The target is a cupin domain-containing protein from Alphaproteobacteria, possibly a single domain of a longer chain. Its site is built mostly from strands and loops, with acidic side chains set among hydrophobic ones. The binder is a nanobody, and both chains are numbered sequentially, without an antibody scheme. Nothing here is measured: structures and binding effects alike are computed.

Target sequence: MAKVIRVSDKSDIQEAPGLDAVAELGIEYGVLAEMPARGLSFAKGRVPSGGTVPMHAGPGDYALFVTAGSGFLTLYNAEGAETDRLRYAPGDLILFPPNSQHGWINDAETDFEWFGVDIAAG

Starting nanobody: EVQLVESGGGLVQAGGSLRLSCVASGISIEGNKLAWYRQPPGNERDWVATIFYSSTRYADSVKGRFTVSRDNAKNTLYLQMNSLEPEDTATYYCWDRFYNIWGQGTLVTVSS

The predicted pose of the binder on its target:
Amino acid sequence: MAKVIRVSDKSDIQEAPGLDAVAELGIEYGVLAEMPARGLSFAKGRVPSGGTVPMHAGPGDYALFVTAGSGFLTLYNAEGAETDRLRYAPGDLILFPPNSQHGWINDAETDFEWFGVDIAAG
Amino acid sequence: EVQLVESGGGLVQAGGSLRLSCVASGISIEGNKLAWYRQPPGNERDWVATIFYSSTRYADSVKGRFTVSRDNAKNTLYLQMNSLEPEDTATYYCWDRFYNIWGQGTLVTVSS
């Protein structure tokens, strides 16, 4: 049966009551839904104003849609040195191939918020 | 090569406790998105708990009674289940979200 999950309203998140702090990354994060048979997980996240997210990566593909805020996506080479900064803005879709080392800089006075889809590596 | 193996299930009286383990091999659980699911007899798999770094989440039906944790050095995910109720009877599975890999499951039976 079809379900409606409001990304902008924490009260409608079926699997979790909202966003939780992920101190290691400096983000807040909440799972909205999962489709294990398809290897898909749907989540939302936030980087508070002035926040930064260190270099990290996941083993699968990740699609991220910016829902609020502007700032920078930071990119890294194999040695862990920052090589680029790409500006993001609301409405941008960002695609991460497997093992894409990246981070975030939210230099704005507002939160950076996104909706994301994890696609399992296998 | 890549496996998740649950253990620790069994028969327990209502009000009792069990700790389930999920040992991963062929992959690292560090920085991974891991979950416990359960399948009651004759029913679909239901989400129980999720762990991602320091973030943990629980289904309302188990909140306050169950605790998910992990030991990265042992590559093992845990589910501590306290104050067990007959409704907790199910086969419990661990799931790695990034790799979409399930364990074989471990049966928990809670008698009244």

At the start, the binder's CDR2 lies along the target's D20 to Y29 stretch, CDR1 reaches target Y29 and D118, and CDR3 meets target E34, P36, S41, P59 and the C-terminus. Each step alters the template, meaning the best design so far. Substitutions always refer to the binder.

We begin with F52L and F98W, whose predicted effect on affinity is detrimental. In CDR2, F52 rests on target Y29. In CDR3, F98 lies against target P59 and makes a backbone hydrogen bond with target A121. The variant has no reliable pose, so we cannot tell which substitution is responsible, and the template stays.

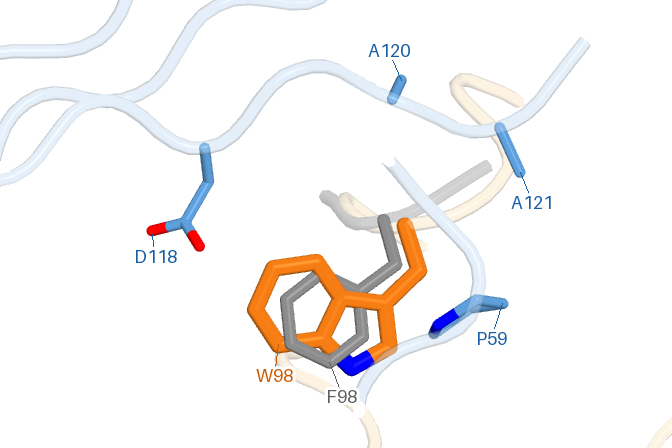
F98W near target P59, D118, A120 and A121, with the old side chain gray, the new one orange and the target's residues blue. These views use one predicted model apiece and draw its polar contacts as dashes; only those that persist from model to model count as bonds in the text.

With K33H, predicted affinity goes up. The CDR1 lysine hydrogen-bonds to target Y29 and forms a salt bridge with target D118, whereas histidine only grazes target Y29 and V31. Elsewhere, binder F52 gains target V22 and binder F98 gains target D118, while binder N100 and W102 give up some packing. The shorter side chain may let its neighbours settle better, so a salt bridge is not automatically worth keeping. H33 enters the template.

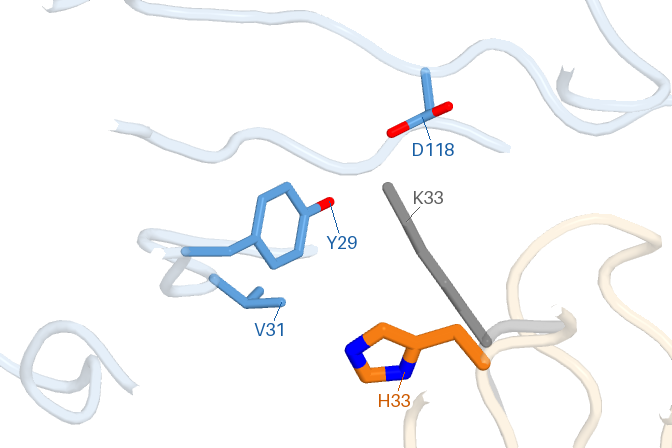
K33H beside target Y29, V31 and D118.

The binder with R57M and N100T is predicted to underperform the template by far. R57, in CDR2, forms a salt bridge with target D20 and hydrogen-bonds to the backbone of target G18. N100, in CDR3, bonds to the backbone of target P36. No dependable pose emerges. Methionine can make neither of arginine's polar interactions, a plausible cause, though threonine may contribute.

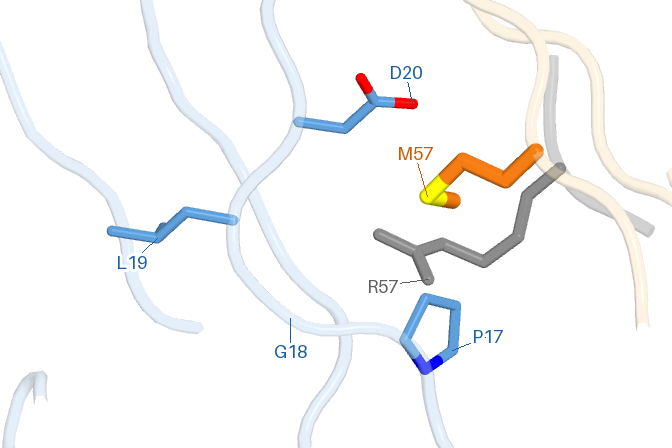
R57M beside target P17, G18, L19 and D20.

For Y53A with W95G, the expected effect is strongly detrimental. Y53, in CDR2, covers target V22, E24 and L25, and W95, in CDR3, leans on target E34. Removing both rings strips away much packing surface, which probably explains why the variant cannot be placed with confidence.

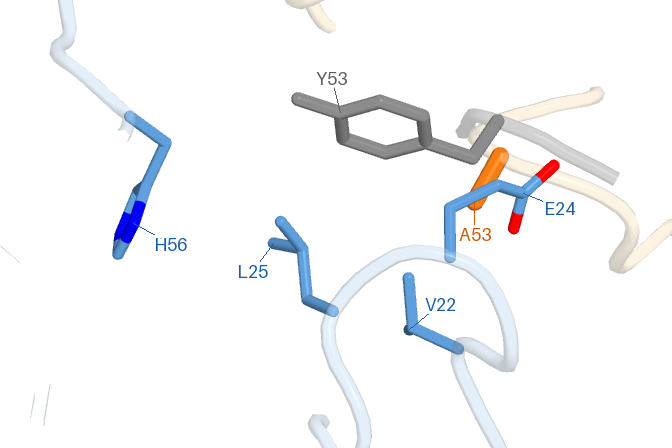
Y53A, laid onto the earlier design's pose, with target V22, E24 and L25.

F98W with Y99F leaves predicted affinity about level, and the template is unchanged. Tryptophan keeps the contact with target P59 and the backbone bond to A121, but not the packing on D118. Next door, F99 touches target P59 and A121 just as tyrosine does, so the hydroxyl seems dispensable. This tolerance of W98 casts suspicion on F52L in the first step, although the template has since changed.

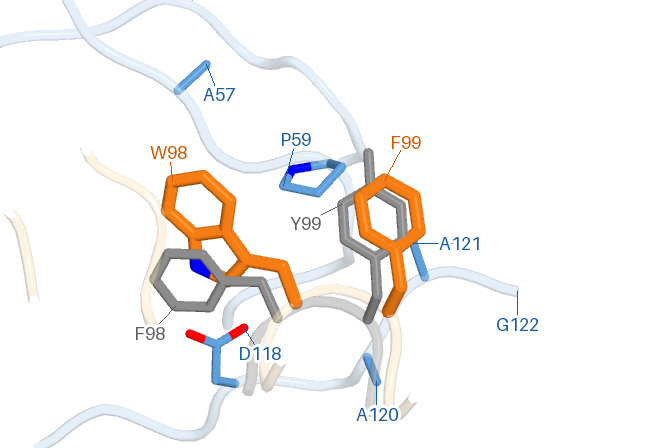
F98W and Y99F near target P59, D118 and A121.

The binder with F98T and Y99F is predicted to bind less well than the template. T98 still touches target P59 and bonds to A121, which needs only backbone atoms. Like tryptophan, it loses target D118. The previous step also carries F99, so the difference lies at position 98, where a large ring apparently serves better than a small polar group.

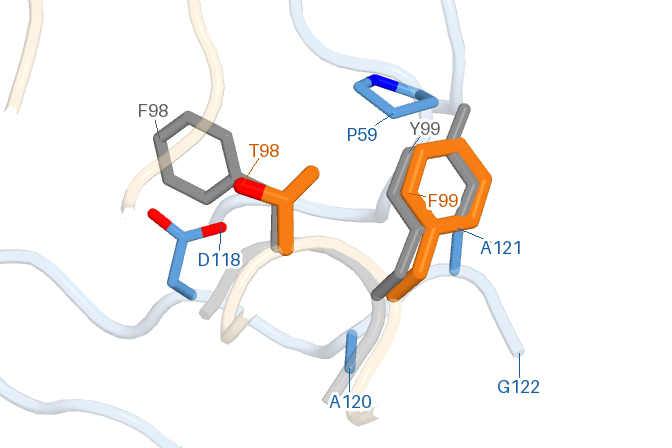
F98T and Y99F near target P59, D118 and A121.

The modelled effect of R97M with Y99M is beneficial. In the template, CDR3 residue R97 packs only against target S41, while methionine reaches target L40, S41, D118, I119 and A120. A flexible, uncharged chain plausibly suits this partly hydrophobic patch. M99 leaves target P59 and merely brushes the C-terminus. The pose also shifts: binder H33 gains a hydrogen bond to target E34, and binder S54 loses its bonds to target E24. Credit cannot be divided, and both methionines are carried forward.

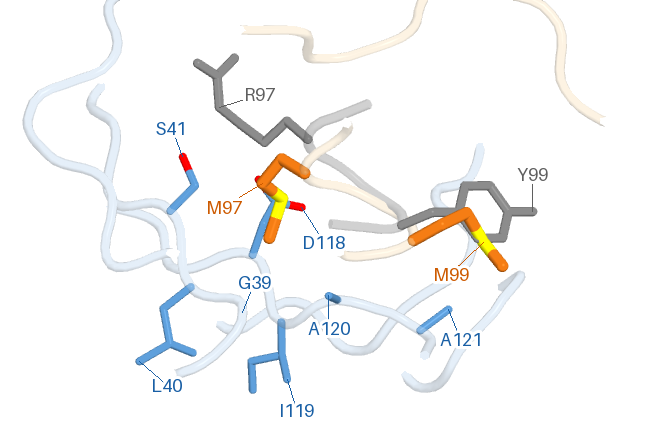
R97M and Y99M with target L40, S41, D118, I119, A120 and A121.

With G31I and M99Y, predicted affinity goes down. Binder position 31, in CDR1, has no steady target contact in either form. Tyrosine regains target P59 and A121, but binder R57 loses its bond to the backbone of target G18. More contact at one position need not improve the whole interface.

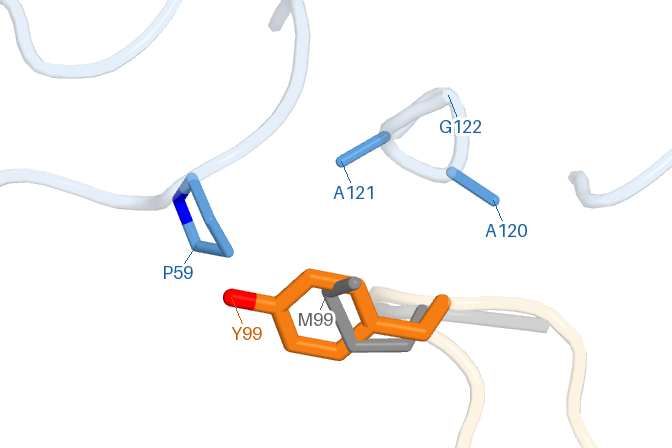
M99Y near target P59, A120, A121 and G122.

The binder carrying S55K and M99H is expected to fall far short of the template. S55, in CDR2, hydrogen-bonds to target D20 and the backbone of target Y29, whereas M99 is hardly engaged. The variant finds no convincing pose. Lysine might seem a natural partner for D20, but it may be too long for a place that serine fits. The histidine's share is unknown.

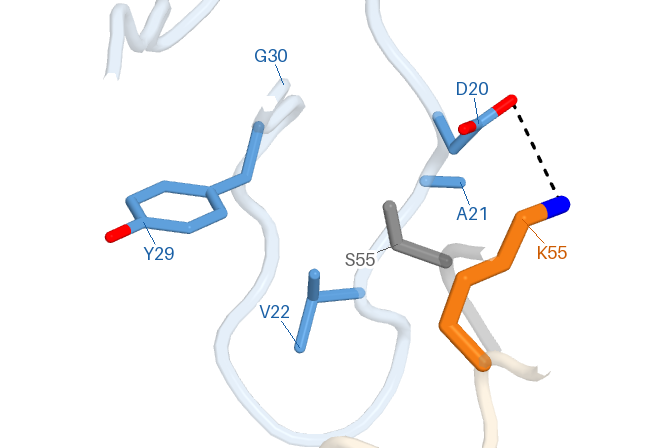
S55K beside target D20, A21, V22 and Y29.

For M97L with M99Y, the computed effect on affinity is detrimental. Leucine keeps target L40, S41 and D118 but misses I119 and A120, suggesting that methionine's reach matters. However, tyrosine, again on target P59 and A121, has now appeared in two losing variants and could be responsible instead.

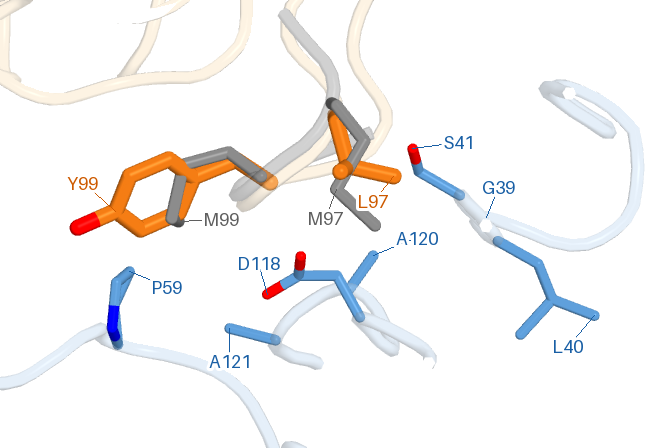
M97L and M99Y with target L40, S41, P59, D118 and A121.

Y53F with F98M sends predicted affinity sharply down. One substitution removes the hydroxyl from the ring covering target V22, E24 and L25, and the other removes the ring resting on target P59. Both look conservative, yet no trustworthy pose results, and the old contacts do not reveal which matters more.

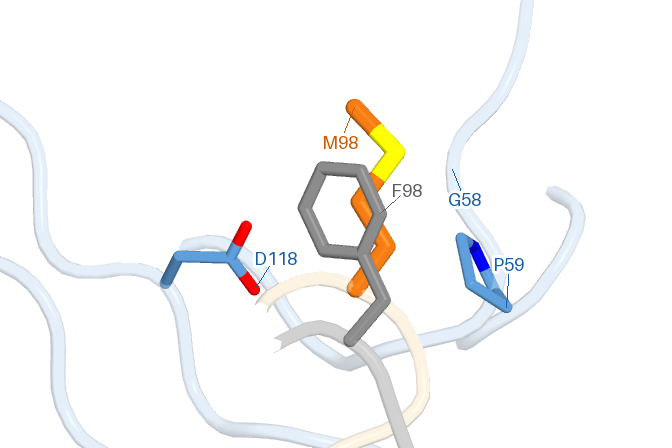
F98M near target G58, P59 and D118.

The binder with Y53G and S55Q is predicted to trail the template badly. Glycine gives up the side chain on target V22, E24 and L25, and glutamine lengthens the residue bonded to target D20 and Y29. The pose is again unresolved, consistent with CDR2 needing a close fit here.

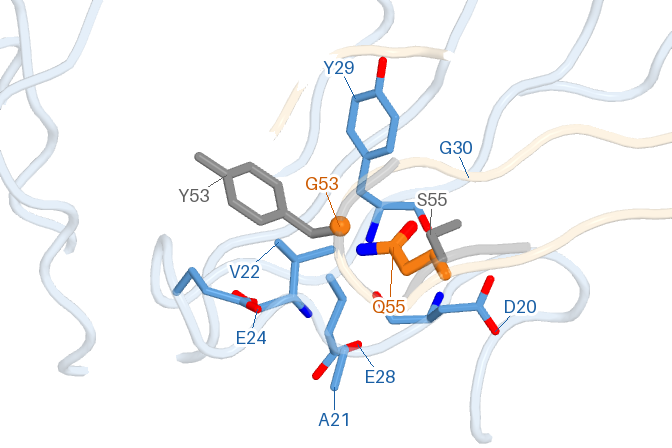
Y53G and S55Q, laid onto the earlier design's pose, with target D20, V22, E24 and Y29.

For H33G with S54N, the expected effect is severely detrimental. By now H33 packs against target V31 and E34 and hydrogen-bonds to E34, while S54, in CDR2, bonds to the backbone of target A21. The variant has no credible placement. Glycine cannot supply histidine's contacts and may loosen the loop, but asparagine could also be at fault.

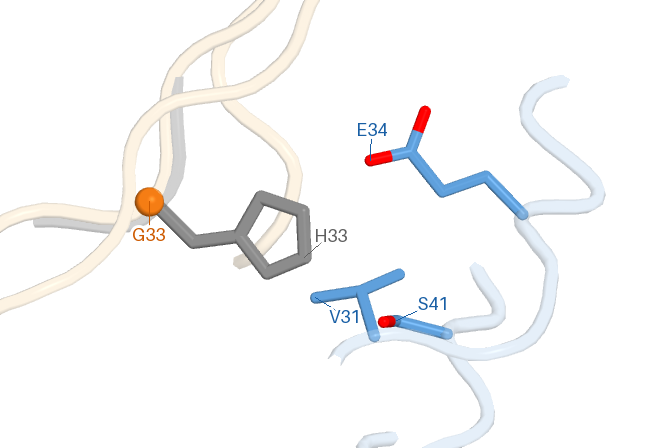
H33G, laid onto the earlier design's pose, with target V31, E34 and S41.

With M99T alone, predicted affinity falls. Both side chains only skim the target's C-terminus, so direct contact explains little. Farther away, binder M97 gains target G39, but binder S55 loses its bond to target Y29 and binder R57 its packing on target G30. Position 99 may influence how the whole nanobody sits.

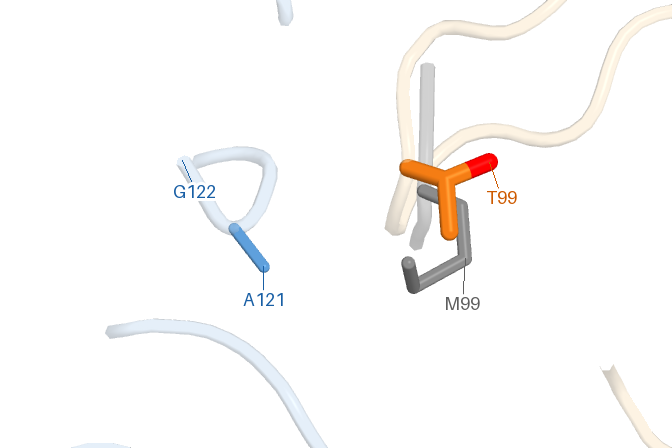
M99T near target A121 and G122.

The binder with H33Q and T56I is predicted to outbind the template. Glutamine gives up histidine's packing but hydrogen-bonds to both target E34 and S41, as its amide can donate and accept. Position 56, in CDR2, only grazes target D20 before and after. The contacts point to glutamine, although the pairing prevents proof, and both substitutions are kept.

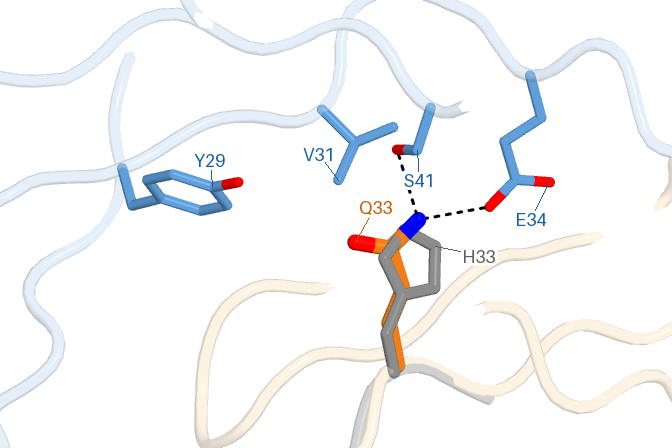
H33Q with target Y29, V31, E34 and S41.

The modelled effect of F52W with M99V is strongly detrimental. Tryptophan extends the packing on target L25 and Y29 to V22 and I27, valine picks up target P59, and binder S54 gains bonds to target A23 and E24. Yet binder Q33 loses target S41, and binder T50 loses target V31 and E34. The added contacts may come at the expense of the polar network around E34.

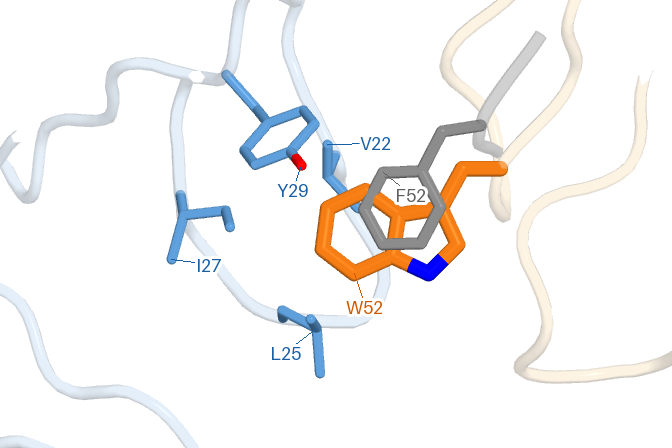
F52W among target V22, L25, I27 and Y29.

The best design therefore carries K33Q, T56I, R97M and Y99M. It is predicted to bind far better than the starting nanobody, with moderate confidence in the interface.

Final nanobody: EVQLVESGGGLVQAGGSLRLSCVASGISIEGNQLAWYRQPPGNERDWVATIFYSSIRYADSVKGRFTVSRDNAKNTLYLQMNSLEPEDTATYYCWDMFMNIWGQGTLVTVSS

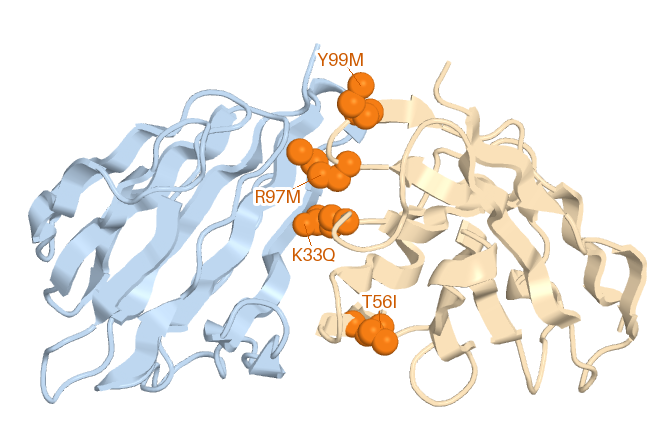
The final complex, with the target pale blue, the binder pale orange and the side chains that differ from the start as orange spheres.

What does this target want? Remembering that most substitutions come in pairs, the predictions favor a binder with phenylalanine at 52 and tyrosine at 53 over target V22, L25 and Y29, and with a small hydrogen-bonding S55 and a positive R57 at target D20. They favor a neutral polar residue at 33 that bridges target E34 and S41, supported at E34 by binder Y37, T50 and W95. In CDR3, they favor methionine at 97 against target L40 and D118 to A120, an aromatic ring at 98 on target P59, and methionine at 99 despite its light contact. They argue against stripping the aromatic side chains, lengthening position 55, and adding contacts that cost existing hydrogen bonds around target E34.